The target is the flagellar export chaperone FliS from Planctomycetota.

Target sequence: MDVVSVYQENAVDTQSRGRLIVMLYDGAIKFLRQAQQCITSNDIPGRNRSINKARDIIFELNTSLNMEQGGRIAQNLRSLYNFIWRYLGDANLKNDPRMLDKVIGMLDDLAGAWRKITA

Starting minibinder sequence: EDEDEDEKEEIEDFLEFLEEVIEAFEEQGSQLDSPLAKAILRVFRRMYEILRDAVDRGEFDSYEDYRELLEEGFEEMLELLFALRALERRQ

Modelled complex:
């Protein structure tokens, strides 16, 4: 599976697209770790902002999927992103850093796969 | 008994079936040549564990929407499993 067939457009450079996708996953993970620090310091507005930034990245990954040419992989990713997006909302409401750990693990698994594709 | 017991049984049946499908994919794992497909399978396993844990803790009402989201992904996994079996049967 190459990057072009899973995510829509972005010129002809598949490696640039893959690196962008990895950067988005790493960015989401960074915001979730920031949210965990906000929970530890009882900074509720900071937690809200950081989780919502991660949710925005998940939304971008979801809306960029090429559902017509990405096949079953794109459809599976959409289901995973929908789950993660909703679950992060619940994690925000529950103020629960363990729920954030679970999402970080999921995103790290996906980012690892993309790194292999672009290596 | 109560409505809670009926709902818990239905969720338990769904989770048992979901785990069986995931296990079938894990047994077919060498046929998944894509690193991304393998990662997706691992993430479905993690999501299964989230739902299993919630049910074990009595929080299944708060995860009903997650069941619906996973059912959509589950249907796609089944189609992929059938495609893999058709390929093996072809040769």
């Amino acid at each position: 599976m190459d990057v072009v067939s899973v995510y829509q457009e972005n010129a002809v450079d598949t490696q640039s697209r893959g690196r962008l996708i990895v950067m988005l996953y790493d960015g989401a993970i960074k915001f979730l770790r920031q949210a965990q620090q906000c929970i530890t310091s009882n900074d509720i507005p900071g937690r809200n902002r950081s989780i919502n930034k991660a949710r925005d990245i998940i939304f971008e990954l979801n809306t960029s999927l090429n559902m017509e040419q990405g096949g079953r992989i794109a459809q599976n990713l959409r289901s995973l992103y929908n789950f993660i997006w909703r679950y992060l909302g619940d994690a925000n409401l529950k103020n629960d850093p363990r729920m954030l750990d679970k999402v970080i693990g999921m995103l790290d698994d996906l980012a690892g796969a993309w790194r292999k594709i672009t290596a | 008994e109560d409505e809670d017991e009926d709902e818990k049984e239905e969720i338990e049946d769904f989770l048992e079936f979901l785990e069986e499908v995931i296990e079938a994919f894990e047994e077919q794992g060498s046929q998944l040549d894509s690193p991304l497909a393998k990662a997706i399978l691992r993430v479905f396993r993690r999501m299964y564990e989230i739902l299993r844990d919630a049910v074990d803790r009595g929080e299944f009402d708060s995860y009903e929407d997650y069941r619906e989201l996973l059912e959509e992904g589950f249907e796609e996994m089944l189609e992929l499993l059938f495609a893999l079996r058709a390929l093996e049967r072809r040769q």

All structures and changes in binding described here are computed predictions, not measurements.

Applied to the starting design, Met47Leu is predicted to disfavor binding. Met47, on binder helix 2, lies against the target's hydrophobic Leu80, Phe83, Ile84 and Met106. Leucine is also hydrophobic, but its shorter, branched shape may fit this patch less well. The mutant cannot be placed reliably on the target, so its contacts are unknown.

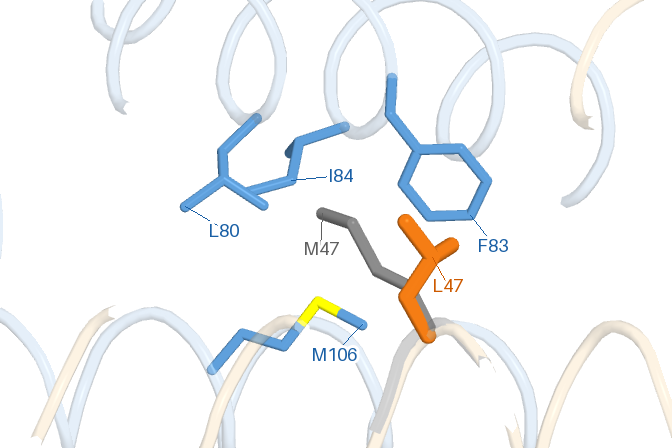
Met47Leu beside target Leu80, Phe83, Ile84 and Met106, with the old side chain gray, the new one orange and target residues blue. Dashes in these pictures mark polar contacts in a single prediction; some don't hold up in repeat predictions, and the text doesn't count them.

After Met47Val/Ile50Thr/Tyr66Thr, the binder is expected to bind more loosely. All three original side chains touch target Phe83. Binder Ile50 and Tyr66 also meet target Tyr87, and Tyr66, on helix 3, hydrogen-bonds to target Asp90. Smaller replacements probably cover this aromatic surface poorly, but no dependable complex emerges and no single swap can be blamed.

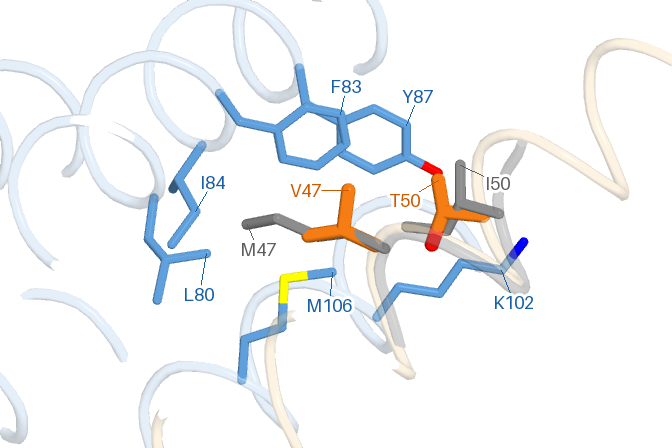
Ile50Thr and Met47Val near target Phe83, Tyr87, Lys102 and Met106.

For the Ala39Gly mutant, the predicted strength of binding shrinks. Ala39, on binder helix 2, rests its methyl group on target Leu110, whereas glycine only grazes that area. Binder Pro35 also loses target Ala113, and binder Ile40 loses target Ile73. Glycine may both leave a gap and loosen the helix.

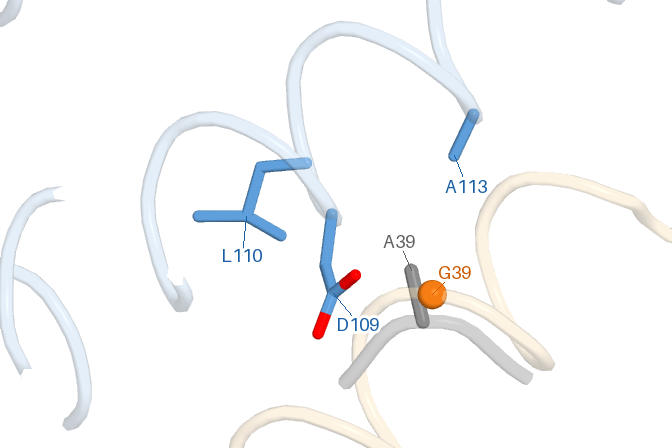
Ala39Gly opposite target Asp109, Leu110 and Ala113.

Val43Ala, when placed in the starting design, shifts computed binding unfavorably. From binder helix 2, valine reaches target Leu80, Met106 and Leu110, while alanine keeps only Leu80. A new salt bridge between binder Glu76 and target Arg72 apparently cannot repay the lost hydrophobic packing.

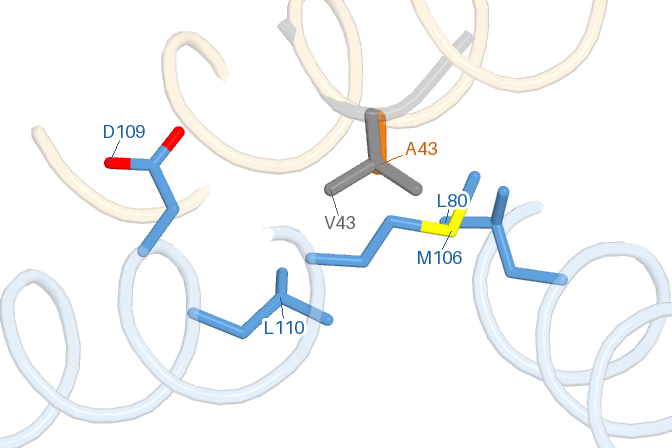
Val43Ala among target Leu80, Met106 and Leu110.

Applied to the starting design, Arg46Leu strongly disfavors predicted binding. Arg46, on binder helix 2, runs along target Gly105 and Met106 and forms a salt bridge with target Asp109. The mutant has no trustworthy docked position, but leucine cannot pair with an aspartate, so the missing charge is a plausible cause.

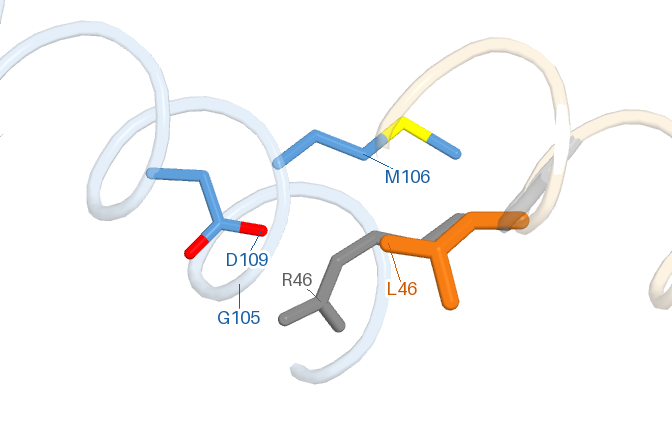
Arg46Leu beside target Gly105, Met106 and Asp109.

After Leu36Gln/Leu70Ile/Glu76Lys, the binder is predicted to bind far more loosely. Binder Leu36 sits among target Ile73, Ala113, Trp114 and Ile117, while binder Leu70 touches target Phe83 and binder Glu76 touches target Gln75. A polar amide in a hydrophobic pocket could be costly, as could the charge reversal, but the mutant's placement is uncertain and the effects cannot be separated.

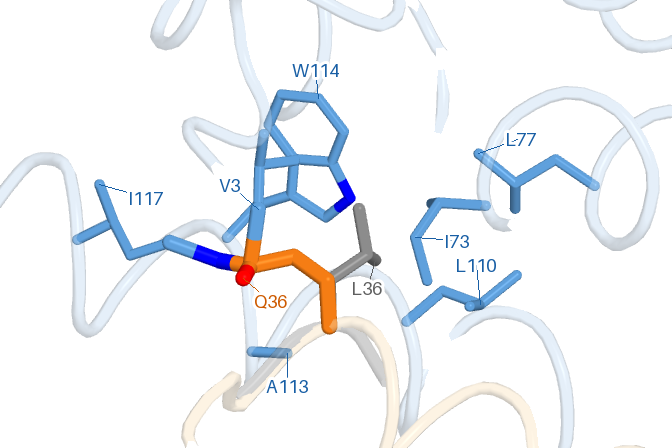
Leu36Gln among target Ile73, Ala113, Trp114 and Ile117.

For the Leu69Tyr/Glu79Asp/Leu80Gln mutant, modelled binding weakens. On binder helix 3, Leu69 contacts target Asn82 and Phe83, while Glu79 and the binder's own Leu80 lean on target Arg72, the glutamate forming a salt bridge. A shorter aspartate might struggle to keep that bridge, though there is no reliable structure to confirm it.

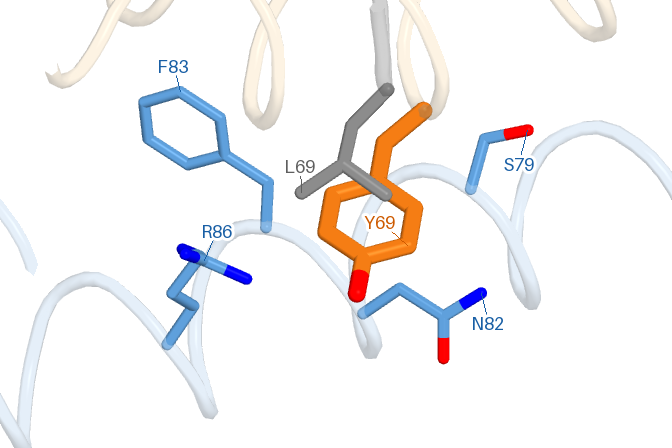
Leu69Tyr near target Ser79, Asn82, Phe83 and Arg86.

Leu69Tyr, placed alone in the starting design, shifts predicted binding sharply for the worse. This swap is thus harmful without its earlier companions. The new contacts are unresolved, but the space beside target Asn82 and Phe83 may be too tight for a tyrosine ring.

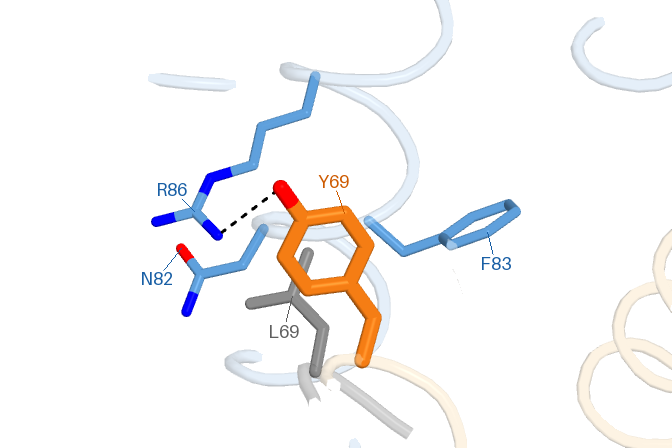
Leu69Tyr beside target Asn82, Phe83 and Arg86.

Applied to the starting design, Asp65Val is predicted to favor binding, and this mutant becomes the best design so far. On binder helix 3, a salt bridge to target Arg86 gives way to packing against the same residue. Arginine has a hydrocarbon stem that may suit valine, and exposed salt bridges are often worth little. Binder Glu59 also gains a salt bridge with target Lys94, which may help, although binder Arg57 comes near the like charge of target Arg98.

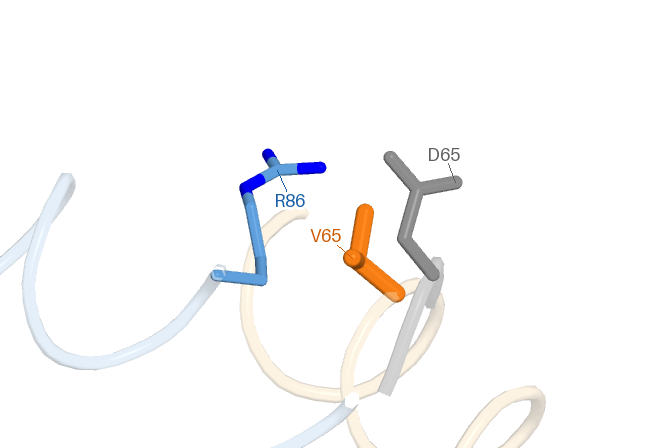
Asp65Val next to target Arg86.

After Val43Ala, now with Val65 carried forward, the binder is again expected to bind more loosely. This time alanine touches target Leu80 and Met106 but still misses Leu110. Neighboring binder residues gain contacts without rescuing the mutant, which suggests that valine's bulk itself matters.

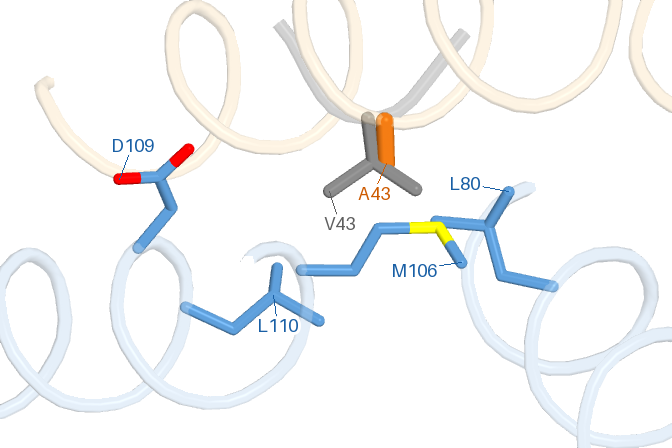
Val43Ala facing target Leu80, Met106 and Leu110.

For the Ala39Phe/Glu76Asp/Glu79Gln mutant, computed binding strength falls steeply. Phenylalanine may crowd target Leu110, where alanine fits. Shortening binder Glu76 endangers its hydrogen bond to target Ser79, and neutralizing binder Glu79 rules out its salt bridge with target Arg72. Without a credible complex, the share of each swap is unknown.

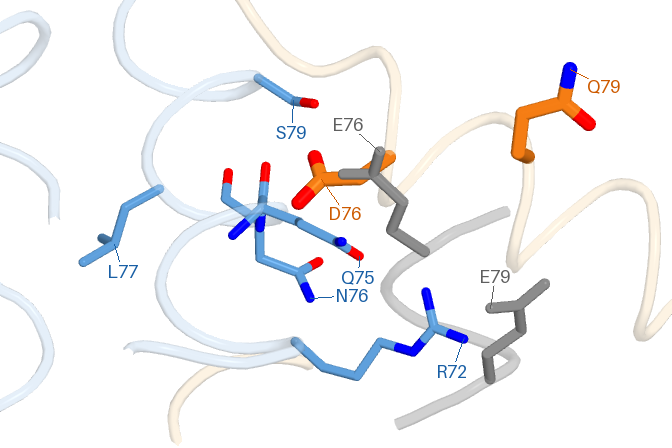
Glu79Gln and Glu76Asp, laid onto the earlier design's pose, near target Arg72, Gln75 and Ser79.

Ala39Gln/Met47Glu/Glu76Thr, when placed in the best design so far, shifts predicted binding very unfavorably. Binder Met47 faces target Leu80, Phe83 and Met106, where burying a carboxylate should be expensive. Glutamine may also be too large beside target Leu110, and threonine too short to reach target Ser79. These remain inferences, since the mutant finds no clear binding position.

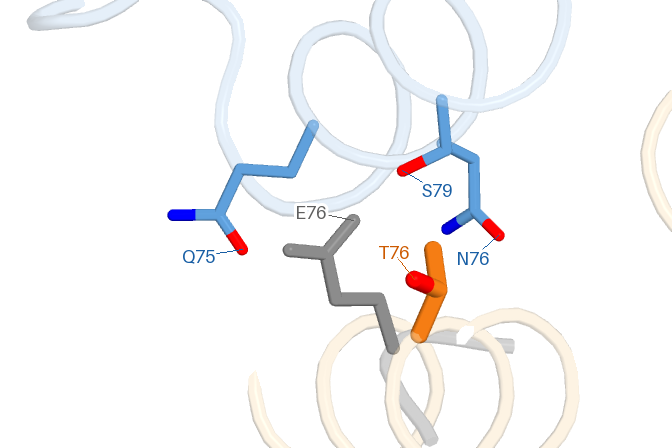
Glu76Thr, laid onto the earlier design's pose, near target Gln75, Asn76 and Ser79.

Applied to the best design so far, Met47Trp/Val65Asp/Tyr66Ala heavily disfavors modelled binding. It undoes the helpful valine and removes the tyrosine that contacts target Phe83, Tyr87 and Asp90. Tryptophan may also overfill the space at binder position 47, though the resulting geometry is too uncertain to tell.

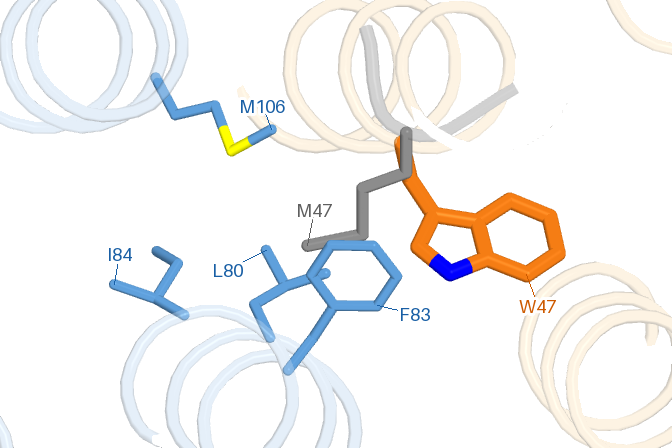
Met47Trp, laid onto the earlier design's pose, among target Leu80, Phe83, Ile84 and Met106.

After Arg46Lys/Met47Val/Ala83Glu, the binder is predicted to bind tighter, and all three swaps join Val65 in the best design so far. Binder Lys46 keeps the salt bridge with target Asp109 and hydrogen-bonds to the backbone of target Gly105. Binder Val47 gives up target Leu80 but holds Phe83 and Met106. On binder helix 3, Glu83 forms a salt bridge with target Arg72 where alanine made no lasting contact. The added polar contacts may explain the gain, but no swap is tested alone, and Met47Val also appears in an earlier losing mutant.

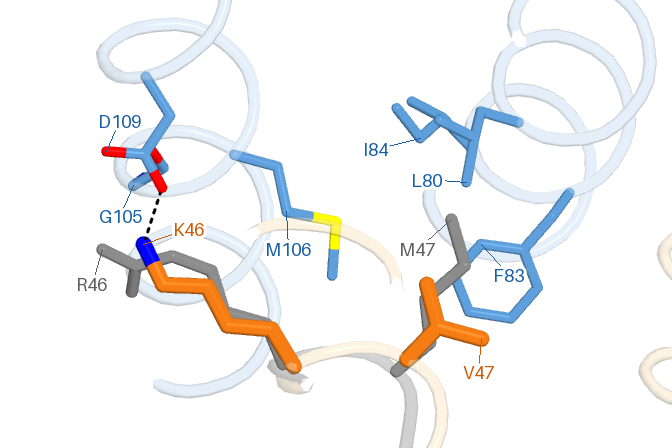
Met47Val and Arg46Lys near target Phe83, Gly105, Met106 and Asp109.

For the Asp33Ile mutant, the predicted strength of binding drops greatly. Neither side chain at this binder loop position steadily touches the target, so direct contacts do not explain the result. Aspartate often stabilizes the start of a helix, and losing it might disturb helix 2. Elsewhere, binder Pro35 loses target Ala113 and binder Leu69 loses target Phe83.

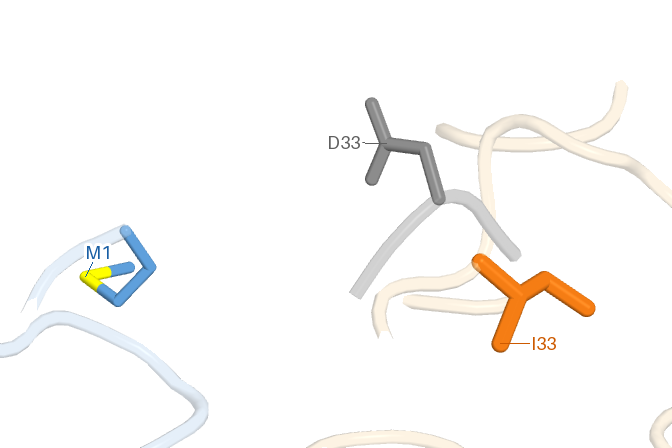
Asp33Ile shown with target Met1.

Ala39Gly/Val43Ala/Phe82Glu, when placed in the best design so far, shifts computed binding far toward the unfavorable. Binder Gly39 again only brushes the target, Ala43 keeps valine's partners with less bulk, and position 82 makes no stable contact before or after. Binder Pro35 and Leu36 lose target Ala113, and binder Lys46 loses its hydrogen bond to target Gly105. Both helix 2 swaps are unfavorable alone, so thinner packing probably contributes.

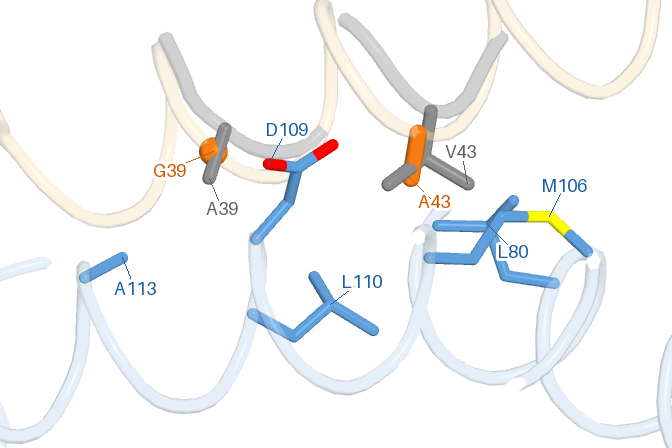
Val43Ala and Ala39Gly opposite target Leu80, Met106, Leu110 and Ala113.

Applied to the best design so far, Glu3Ile/Val65Pro/Glu76Lys is expected to disfavor binding strongly. Position 3, on binder helix 1, stays out of steady contact. Proline still touches target Arg86 but may strain binder helix 3. Binder Glu76 forms a salt bridge with target Arg72 in this design, and lysine forfeits it while staying against target Gln75.

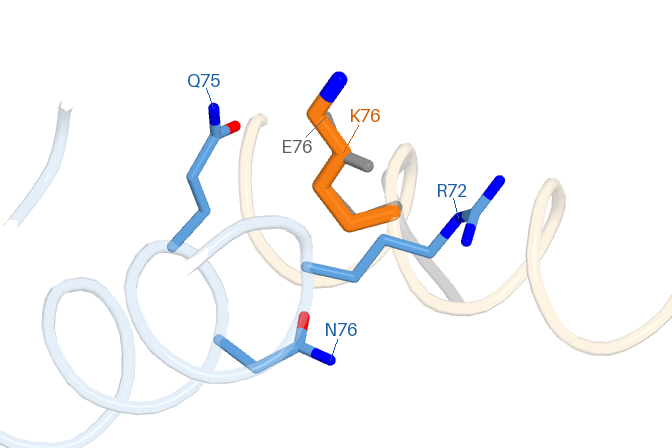
Glu76Lys near target Arg72, Gln75 and Asn76.

After Glu76Lys alone, the binder is predicted to bind much more loosely. Lysine lies against target Arg72 and Gln75, so contact survives, but the salt bridge is gone. Replacing attraction with repulsion is the likely cause, and it may also contribute in both triple mutants carrying this swap.

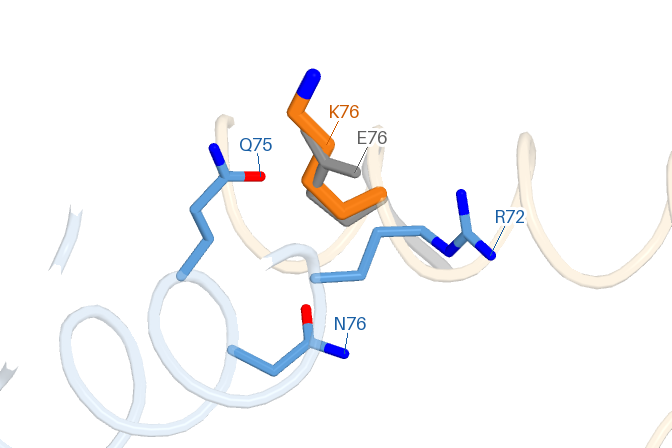
Glu76Lys beside target Arg72, Gln75 and Asn76.

The best design overall carries Arg46Lys/Met47Val/Asp65Val/Ala83Glu. Its interface is confidently modelled, and its predicted binding is far better than that of the start.

Final sequence: EDEDEDEKEEIEDFLEFLEEVIEAFEEQGSQLDSPLAKAILRVFRKVYEILRDAVDRGEFDSYEVYRELLEEGFEEMLELLFELRALERRQ

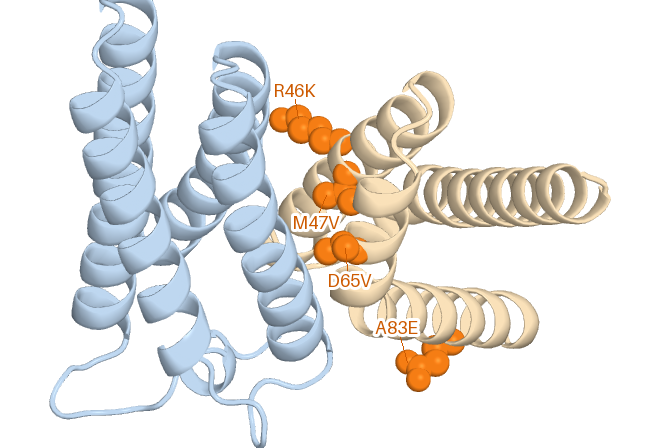
The final complex, with the target pale blue, the binder pale orange and side chains that differ from the start as orange spheres.

The predictions favor a binder whose helix 2 presents a closely fitted hydrophobic face. Binder Leu36 meets target Ile73 and Trp114, with Ile40 and Phe44 extending the face alongside. Binder Ala39 and Val43 cover target Leu110, and binder Val47 and Ile50 cover target Phe83 and Met106. From binder helix 3, Tyr66, Leu69 and Leu70 also gather around target Phe83, with the tyrosine hydrogen-bonding to target Asp90, and valine is preferred to aspartate at position 65, against target Arg86.

Around this core, the predictions favor complementary charges: positive side chains at binder positions 42 and 46 for target Asp109, glutamates at 76, 79 and 83 for target Arg72, and another at 59 for target Lys94. In the binder, they argue against shrinking Ala39 or Val43, placing leucine at 46 or 47, enlarging Leu69 to tyrosine, reversing the charge at 76, and replacing the loop residue Asp33 with isoleucine, even though it makes no steady contact with the target.